Side-chain swaps in a minibinder against a bacterial flavin reductase

The target was a bacterial flavin reductase, an enzyme that reduces flavin cofactors, and the binder was a helical miniprotein of 86 residues.

Target sequence: MEIDERTYRNTIGLFATGVTVVSAAAGGTIHGMTANSVTSVSLNPLLLLICVDRRANMAGAITEAGRFAVSILRDDQEPVSRRFAGQRGPSVTPAFVPLGSTQRLEDCMAALACVTEQVIDGGDHIILLARVEALWASEEAGDPLLYFAGQYRRIAPML

Starting binder: MVIESEAENQLEFLEMIAYFMERDKDADPDVVARFKAALEQFQKDIDSGASDEVLEADYDRLEEIFEENFPGTSLEEYAHRKYHLR

Predicted complex (target, then binder):
């Protein structure tokens, strides 16, 4: 197997993930970006990391804000994912509400409010290592939106 | 506080498409140049507060130019092949 960008993406895309919206407030605007590069890092202290493309508008906004929320999407929220990925889809007007010192999606499966501890060079991305300051989970969580092999997927029904 | 507009998200997405097209050996440089010019017009229309109808037409034009080089492939499919979900 030759190692190039296409082969790398095709290979790593077999690692199924959930889908999130990362949000940060800067300049009087709430910026949102669809992301699946979210990793739990530590339980003591509570840390996670996210990766943000240096070219994305979010890279500047999130660095300025110094904090962000991660909102985990349900399997019926593909339109929300498309909206914050800049992809065409059914029109949606999502709302944001406070969580700790951040803003989460009002409607989502669960969310984490994060304060950036360190920004690390990740090549064409920045890695934000962050302390979790607040958590929220919907009482009606449902099933998560999944991403696998470049496609949105759902958890199969139980037999 | 206001939420970043749908058109601004679309612009960012299309800018990344252009970035990948410039580096794609299967992309015709003349088509890439036309795509980038149409993208500049989309930016101008966003900045001037153009109607949803105008912005929709701008997006359609960008899709048409893209499909001249990559028929049968949507912008979304191309993006999935070129980079992971952010």

The site included the target's strand around Ile30, the helix and loop from Arg82 to Arg88, a patch around Ala56, and a surface formed by Val19, Thr34 and Tyr147. All structures were computed, and each outcome reflects a prediction model's judgement of the interface, not a measurement. Each candidate was compared with the working design, the best obtained up to that point.

1. F13L and E76R were made together. Binder Phe13 had rested on target Gly86 and Gln87, while Glu76 formed a salt bridge with Arg82 and touched Gln87. The candidate came out far behind in the prediction and could not be placed reliably. An arginine facing Arg82 may have been repelled, although the lost aromatic ring could also have mattered.

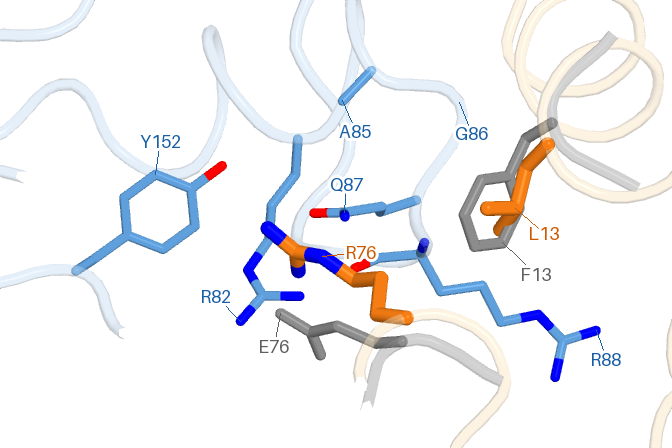
F13L and E76R overlaid on the earlier pose near target Arg82, Gly86 and Gln87, with old side chains gray, new ones orange and target residues blue. Throughout, dashed lines are the polar contacts of just the one model drawn; the text goes by what most predictions agree on, which may be fewer bonds.

2. N9Q lengthened binder Asn9, which hydrogen-bonded to the backbone of target Arg83. Predicted affinity was much lower, and no dependable binding mode emerged. The extra methylene probably carried the amide past its partner.

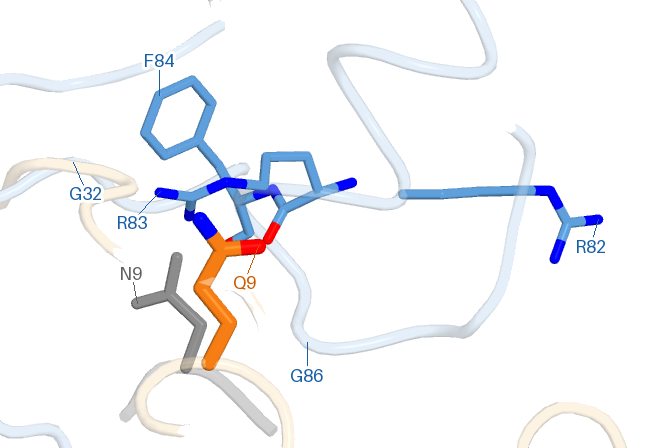
N9Q overlaid on the earlier pose, near target Gly32, Arg83 and Phe84.

3. E4V replaced binder Glu4, whose side chain hydrogen-bonded to target His31 and whose backbone bonded to Ile30 and Arg83. The modelled interaction got much stronger, and this became the working design. Val4 kept both backbone bonds and packed against His31, while binder Asn9 switched to bonding with the Gly32 backbone and the Arg83 side chain. A compact, uncharged residue probably fitted beside the strand more easily than glutamate.

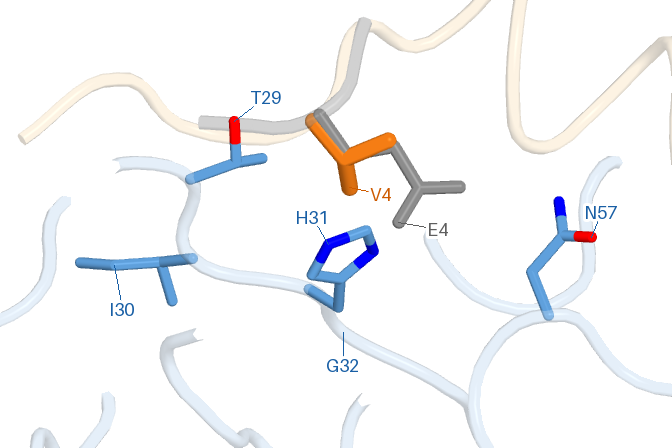
E4V beside target Ile30, His31 and Gly32.

4. N9Q was tried on this background, where binder Asn9 linked target Gly32 and Arg83. The candidate underperformed badly in silico, with no trustworthy placement. Glutamine had now been disfavoured in both settings, suggesting that the length of this side chain mattered as well as its amide.

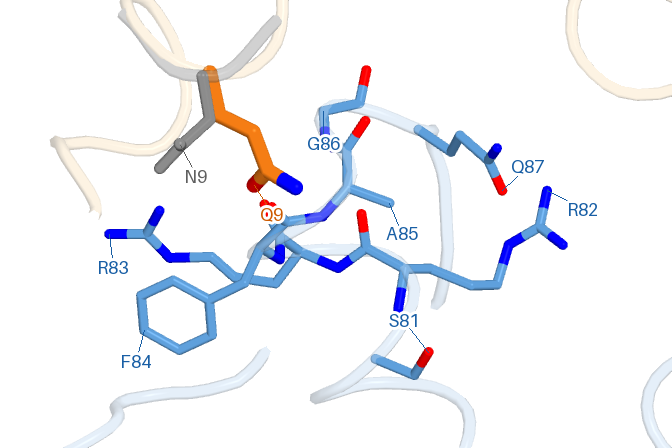
N9Q overlaid on the earlier pose, near target Arg83, Phe84 and Gly86.

5. E76D shortened the binder acid that paired with target Arg82 and touched Gln87. The prediction was essentially unchanged, and Glu76 stayed. Aspartate preserved both contacts, so the exact reach of the carboxylate seemed unimportant.

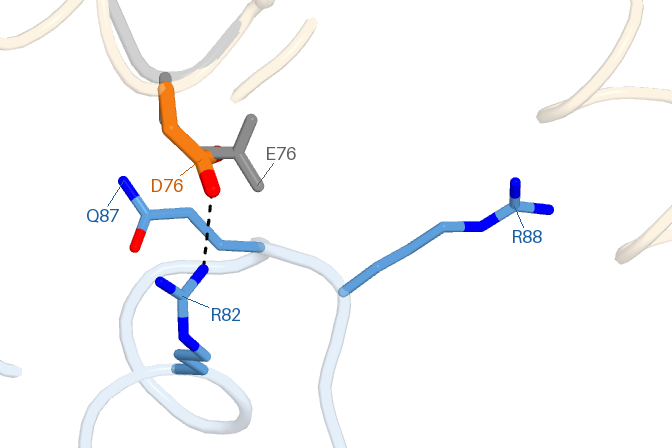
E76D with target Arg82, Gln87 and Arg88.

6. V2S altered binder Val2, which made backbone hydrogen bonds to target Gly28 and Ile30. The two designs were level by the score, and valine was retained. Ser2 kept those bonds and added one to Thr29, consistent with a position that worked mainly through its backbone.

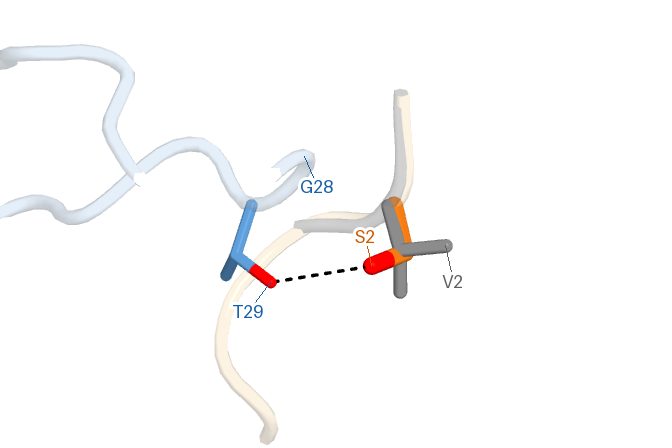
V2S next to target Gly28 and Thr29.

7. Y59F removed the hydroxyl from binder Tyr59, which lay against target Arg88. Predicted affinity fell sharply, and the model found no convincing pose. The contacts did not explain this, since the hydroxyl had no identified hydrogen bond to the target.

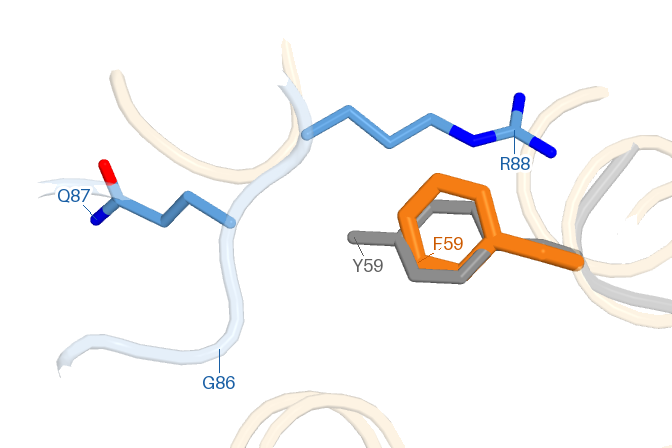
Y59F overlaid on the earlier pose, near target Gly86, Gln87 and Arg88.

8. V4I was combined with L85R. Binder Val4 had packed on target His31 and made backbone bonds to Ile30 and Arg83, and Leu85 had nestled among Val19, Thr34, Asn36 and Tyr147. The candidate was far inferior by the score. The binder shifted, Ile4 kept only the Arg83 bond, and Arg85 found no lasting partner. Crowding at the strand, charge on a largely nonpolar surface, or both could have been responsible.

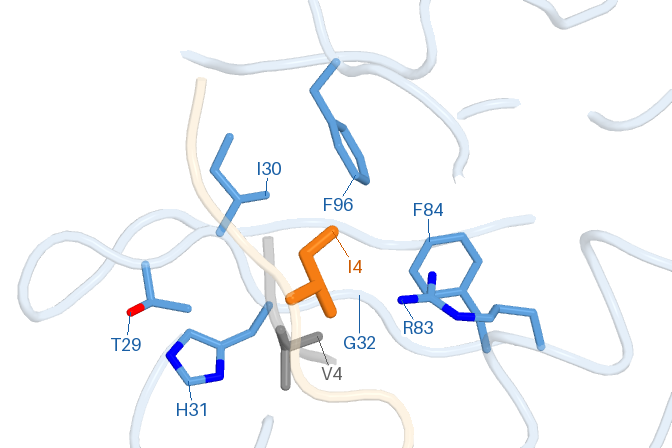
V4I near target Ile30, His31 and Arg83.

9. V4A trimmed binder Val4, the residue lying against target His31. The candidate performed about equally in silico and was not adopted. Ala4 retained the packing and both backbone bonds, suggesting that the earlier gain owed more to removing glutamate than to valine's branching.

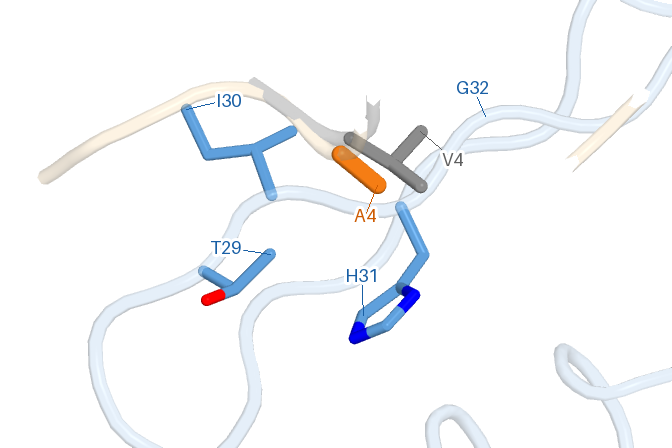
V4A beside target Ile30, His31 and Gly32.

10. E76K reversed the charge of binder Glu76, the salt-bridge partner of target Arg82. The modelled interaction got much weaker, and the binder's position became uncertain. This single swap supported the inference that a positive charge was unwelcome near target Arg82 and Arg88.

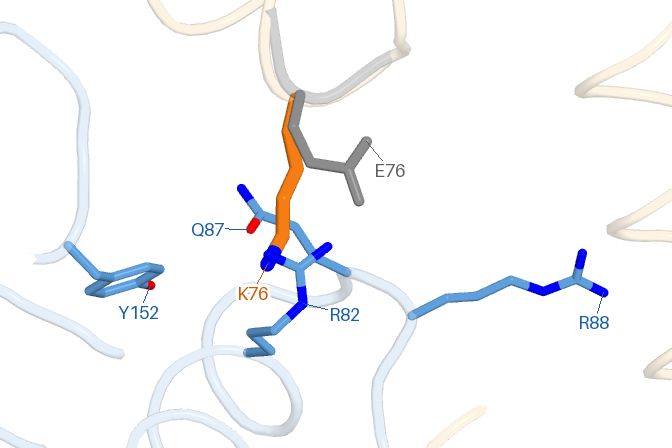
E76K overlaid on the earlier pose, near target Arg82, Gln87 and Arg88.

11. L85Y and R86I changed the binder's last two residues. Leu85 had packed on target Val19, Thr34, Asn36 and Tyr147, and Arg86 on Met33. The candidate came out ahead in the prediction and became the working design. Ile86 took over much of leucine's role, contacting Val19, Thr34, Tyr147 and Tyr152, while Tyr85 only grazed the target. Binder Glu76 exchanged its salt bridge for a bond to the Arg88 backbone. Nonpolar packing by the terminal residue plausibly helped, but neither swap was tested alone.

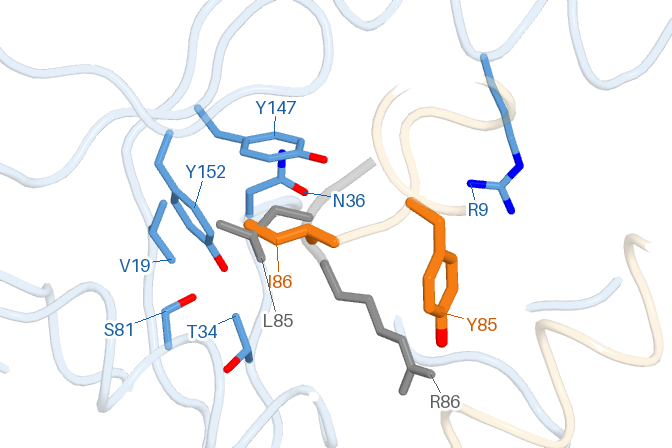
L85Y and R86I, with the old binder overlaid on the new pose, near target Val19, Thr34, Tyr147 and Tyr152.

12. I3E and Y83D introduced two acids. Binder Ile3 had packed on target Phe96, and Tyr83 on Arg6. Predicted affinity was lower, so neither was kept. Glu3 still touched Phe96, but Asp83 sat near target Asp53, and binder Asn9 lost its bonds to Gly32 and Arg83. Repulsion between the aspartates and a charge against an aromatic ring were both plausible costs.

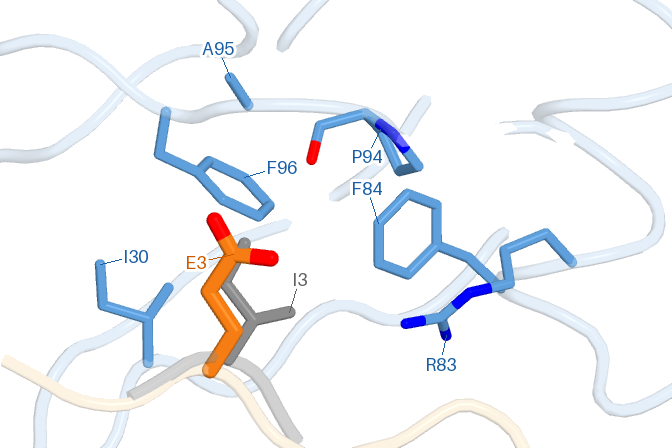
I3E near target Ile30, Phe84 and Phe96.

13. M16R and Y85H changed two binder residues with only glancing contacts, Met16 at target Asp53 and Arg55, and Tyr85 at Arg9, Gln87 and Tyr147. The modelled interaction stayed much the same, and the working design stood. Arg16 made no persistent contact, while His85 packed on Ser37 and His125 and hydrogen-bonded to the latter. Binder His80 lost contacts with Gln87 and Tyr147, which may have offset the additions.

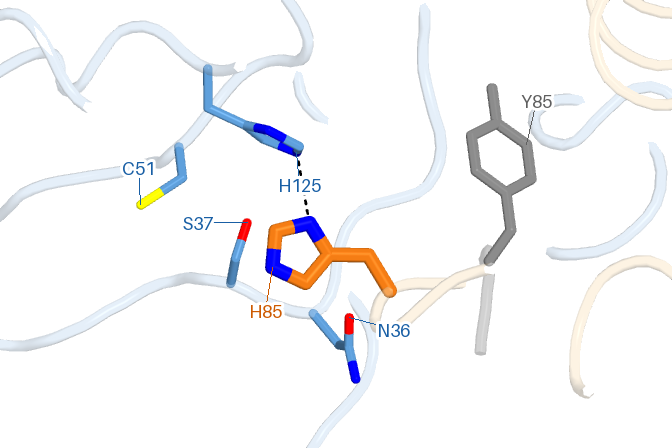
Y85H, with the old binder overlaid on the new pose, near target Ser37 and His125.

14. I3T was paired with E12L. Binder Ile3 had leaned on target Phe96, and Glu12 had packed on Ala56 and Asn57, hydrogen-bonding to the latter's backbone and side chain. The candidate underperformed by a wide margin in silico. Thr3 merely brushed Ile30 and Phe96, Leu12 touched Arg55 and Ala56 without hydrogen bonds, and binder Val4 and Asn9 lost their bonds to Arg83. Either the reduced nonpolar packing or the missing polar anchor could have contributed.

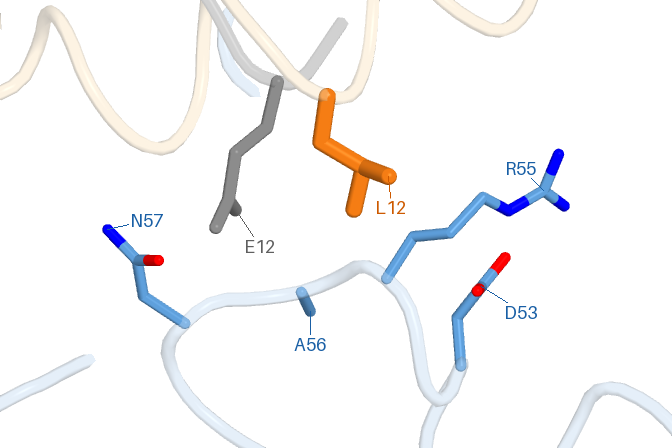
E12L near target Arg55, Ala56 and Asn57.

15. E76Q and H84L were made together. Binder Glu76 had touched target Gln87 and bonded to the Arg88 backbone, and His84 had lain among Arg9, Gly13, Tyr147, Ala149 and Gly150, bonding to both glycine backbones. Predicted affinity was similar, and the swaps were not carried forward. Gln76 hydrogen-bonded to Arg82, and Leu84 relocated to Tyr8 and His125. Position 76 apparently did not need a negative charge here, and the tail seemed able to settle in more than one way.

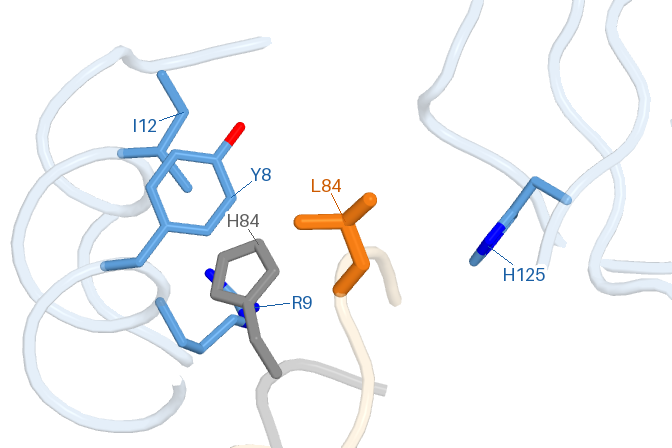
H84L, with the old binder overlaid on the new pose, near target Tyr8, Arg9 and His125.

16. Y83S removed the binder ring that packed on target Arg6. The candidate tied with the working design in the prediction, and tyrosine stayed. Ser83 made only a faint contact with Arg9, while binder Ile86 gained contacts with Asn36. The ring thus appeared dispensable, so its loss alone was unlikely to explain candidate 12.

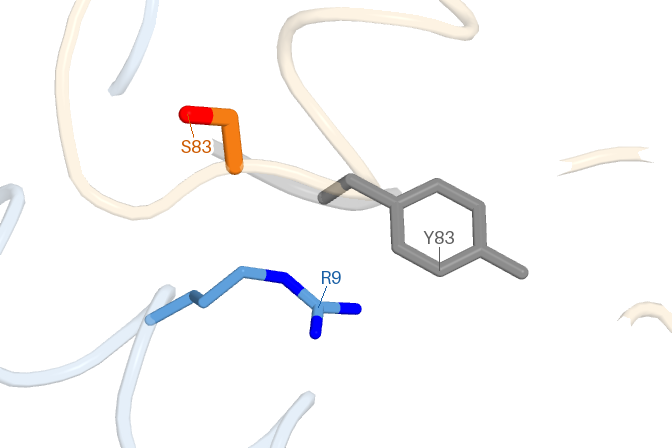
Y83S, with the old binder overlaid on the new pose, near target Arg9.

17. N9S accompanied I86T. Binder Asn9 had bonded to target Gly32 and Arg83 and touched Phe84, and Ile86 had packed on Val19, Thr34, Tyr147 and Tyr152. By the score the candidate was greatly inferior, with no reliable pose. Serine may have been too short to link its partners, or threonine too polar for its surface; the effects were not separated.

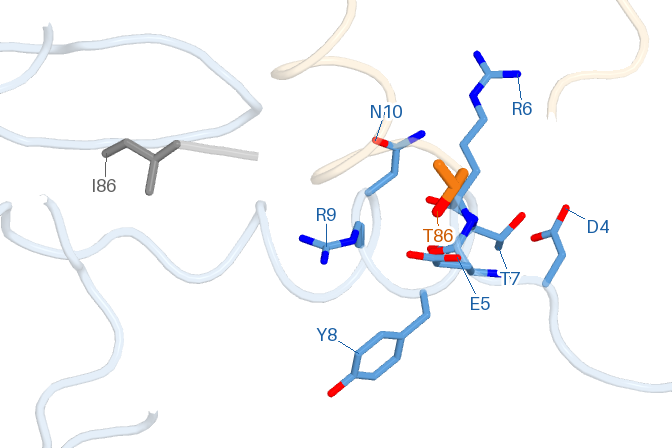
I86T overlaid on the earlier pose, near target Arg6, Tyr8 and Arg9.

The best design overall was candidate 11, carrying E4V, L85Y and R86I. It came out far ahead of the starting binder in the prediction, with a confidently modelled interface.

Final binder: MVIVSEAENQLEFLEMIAYFMERDKDADPDVVARFKAALEQFQKDIDSGASDEVLEADYDRLEEIFEENFPGTSLEEYAHRKYHYI

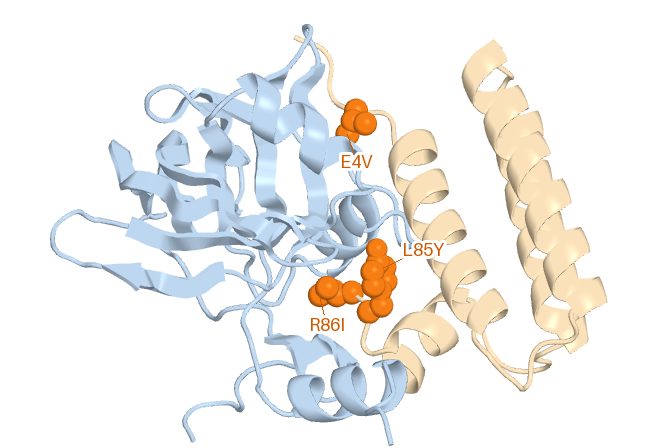
The final complex, with the target pale blue, the binder pale orange and side chains that differ from the start as orange spheres.

The predictions favoured a binder whose N-terminus paired with the target strand through the backbones of positions 2 and 4, with a small, uncharged side chain, valine or alanine, at position 4. They favoured asparagine at position 9, between target Gly32 and Arg83, and tyrosine at position 59 against Arg88, which also formed salt bridges with binder Asp60 and Glu63. At the C-terminus, they favoured an aliphatic residue on target Val19, Thr34 and Tyr147, supplied best by Ile86 alongside Tyr85. Binder Ile3 on Phe96, Glu12 at Asn57 and Phe13 on Gly86 and Gln87 also seemed worth keeping, although each was changed only in a pair.

The side chains at binder positions 2 and 83 had some latitude, as apparently did 16, 84 and, once Ile86 was present, 85. Position 76 accepted an acid or, in a paired swap, a neutral amide. The predictions argued against glutamate at 4, glutamine at 9, phenylalanine at 59, a positive charge at 76 and, less certainly, an acid at 83 near target Asp53.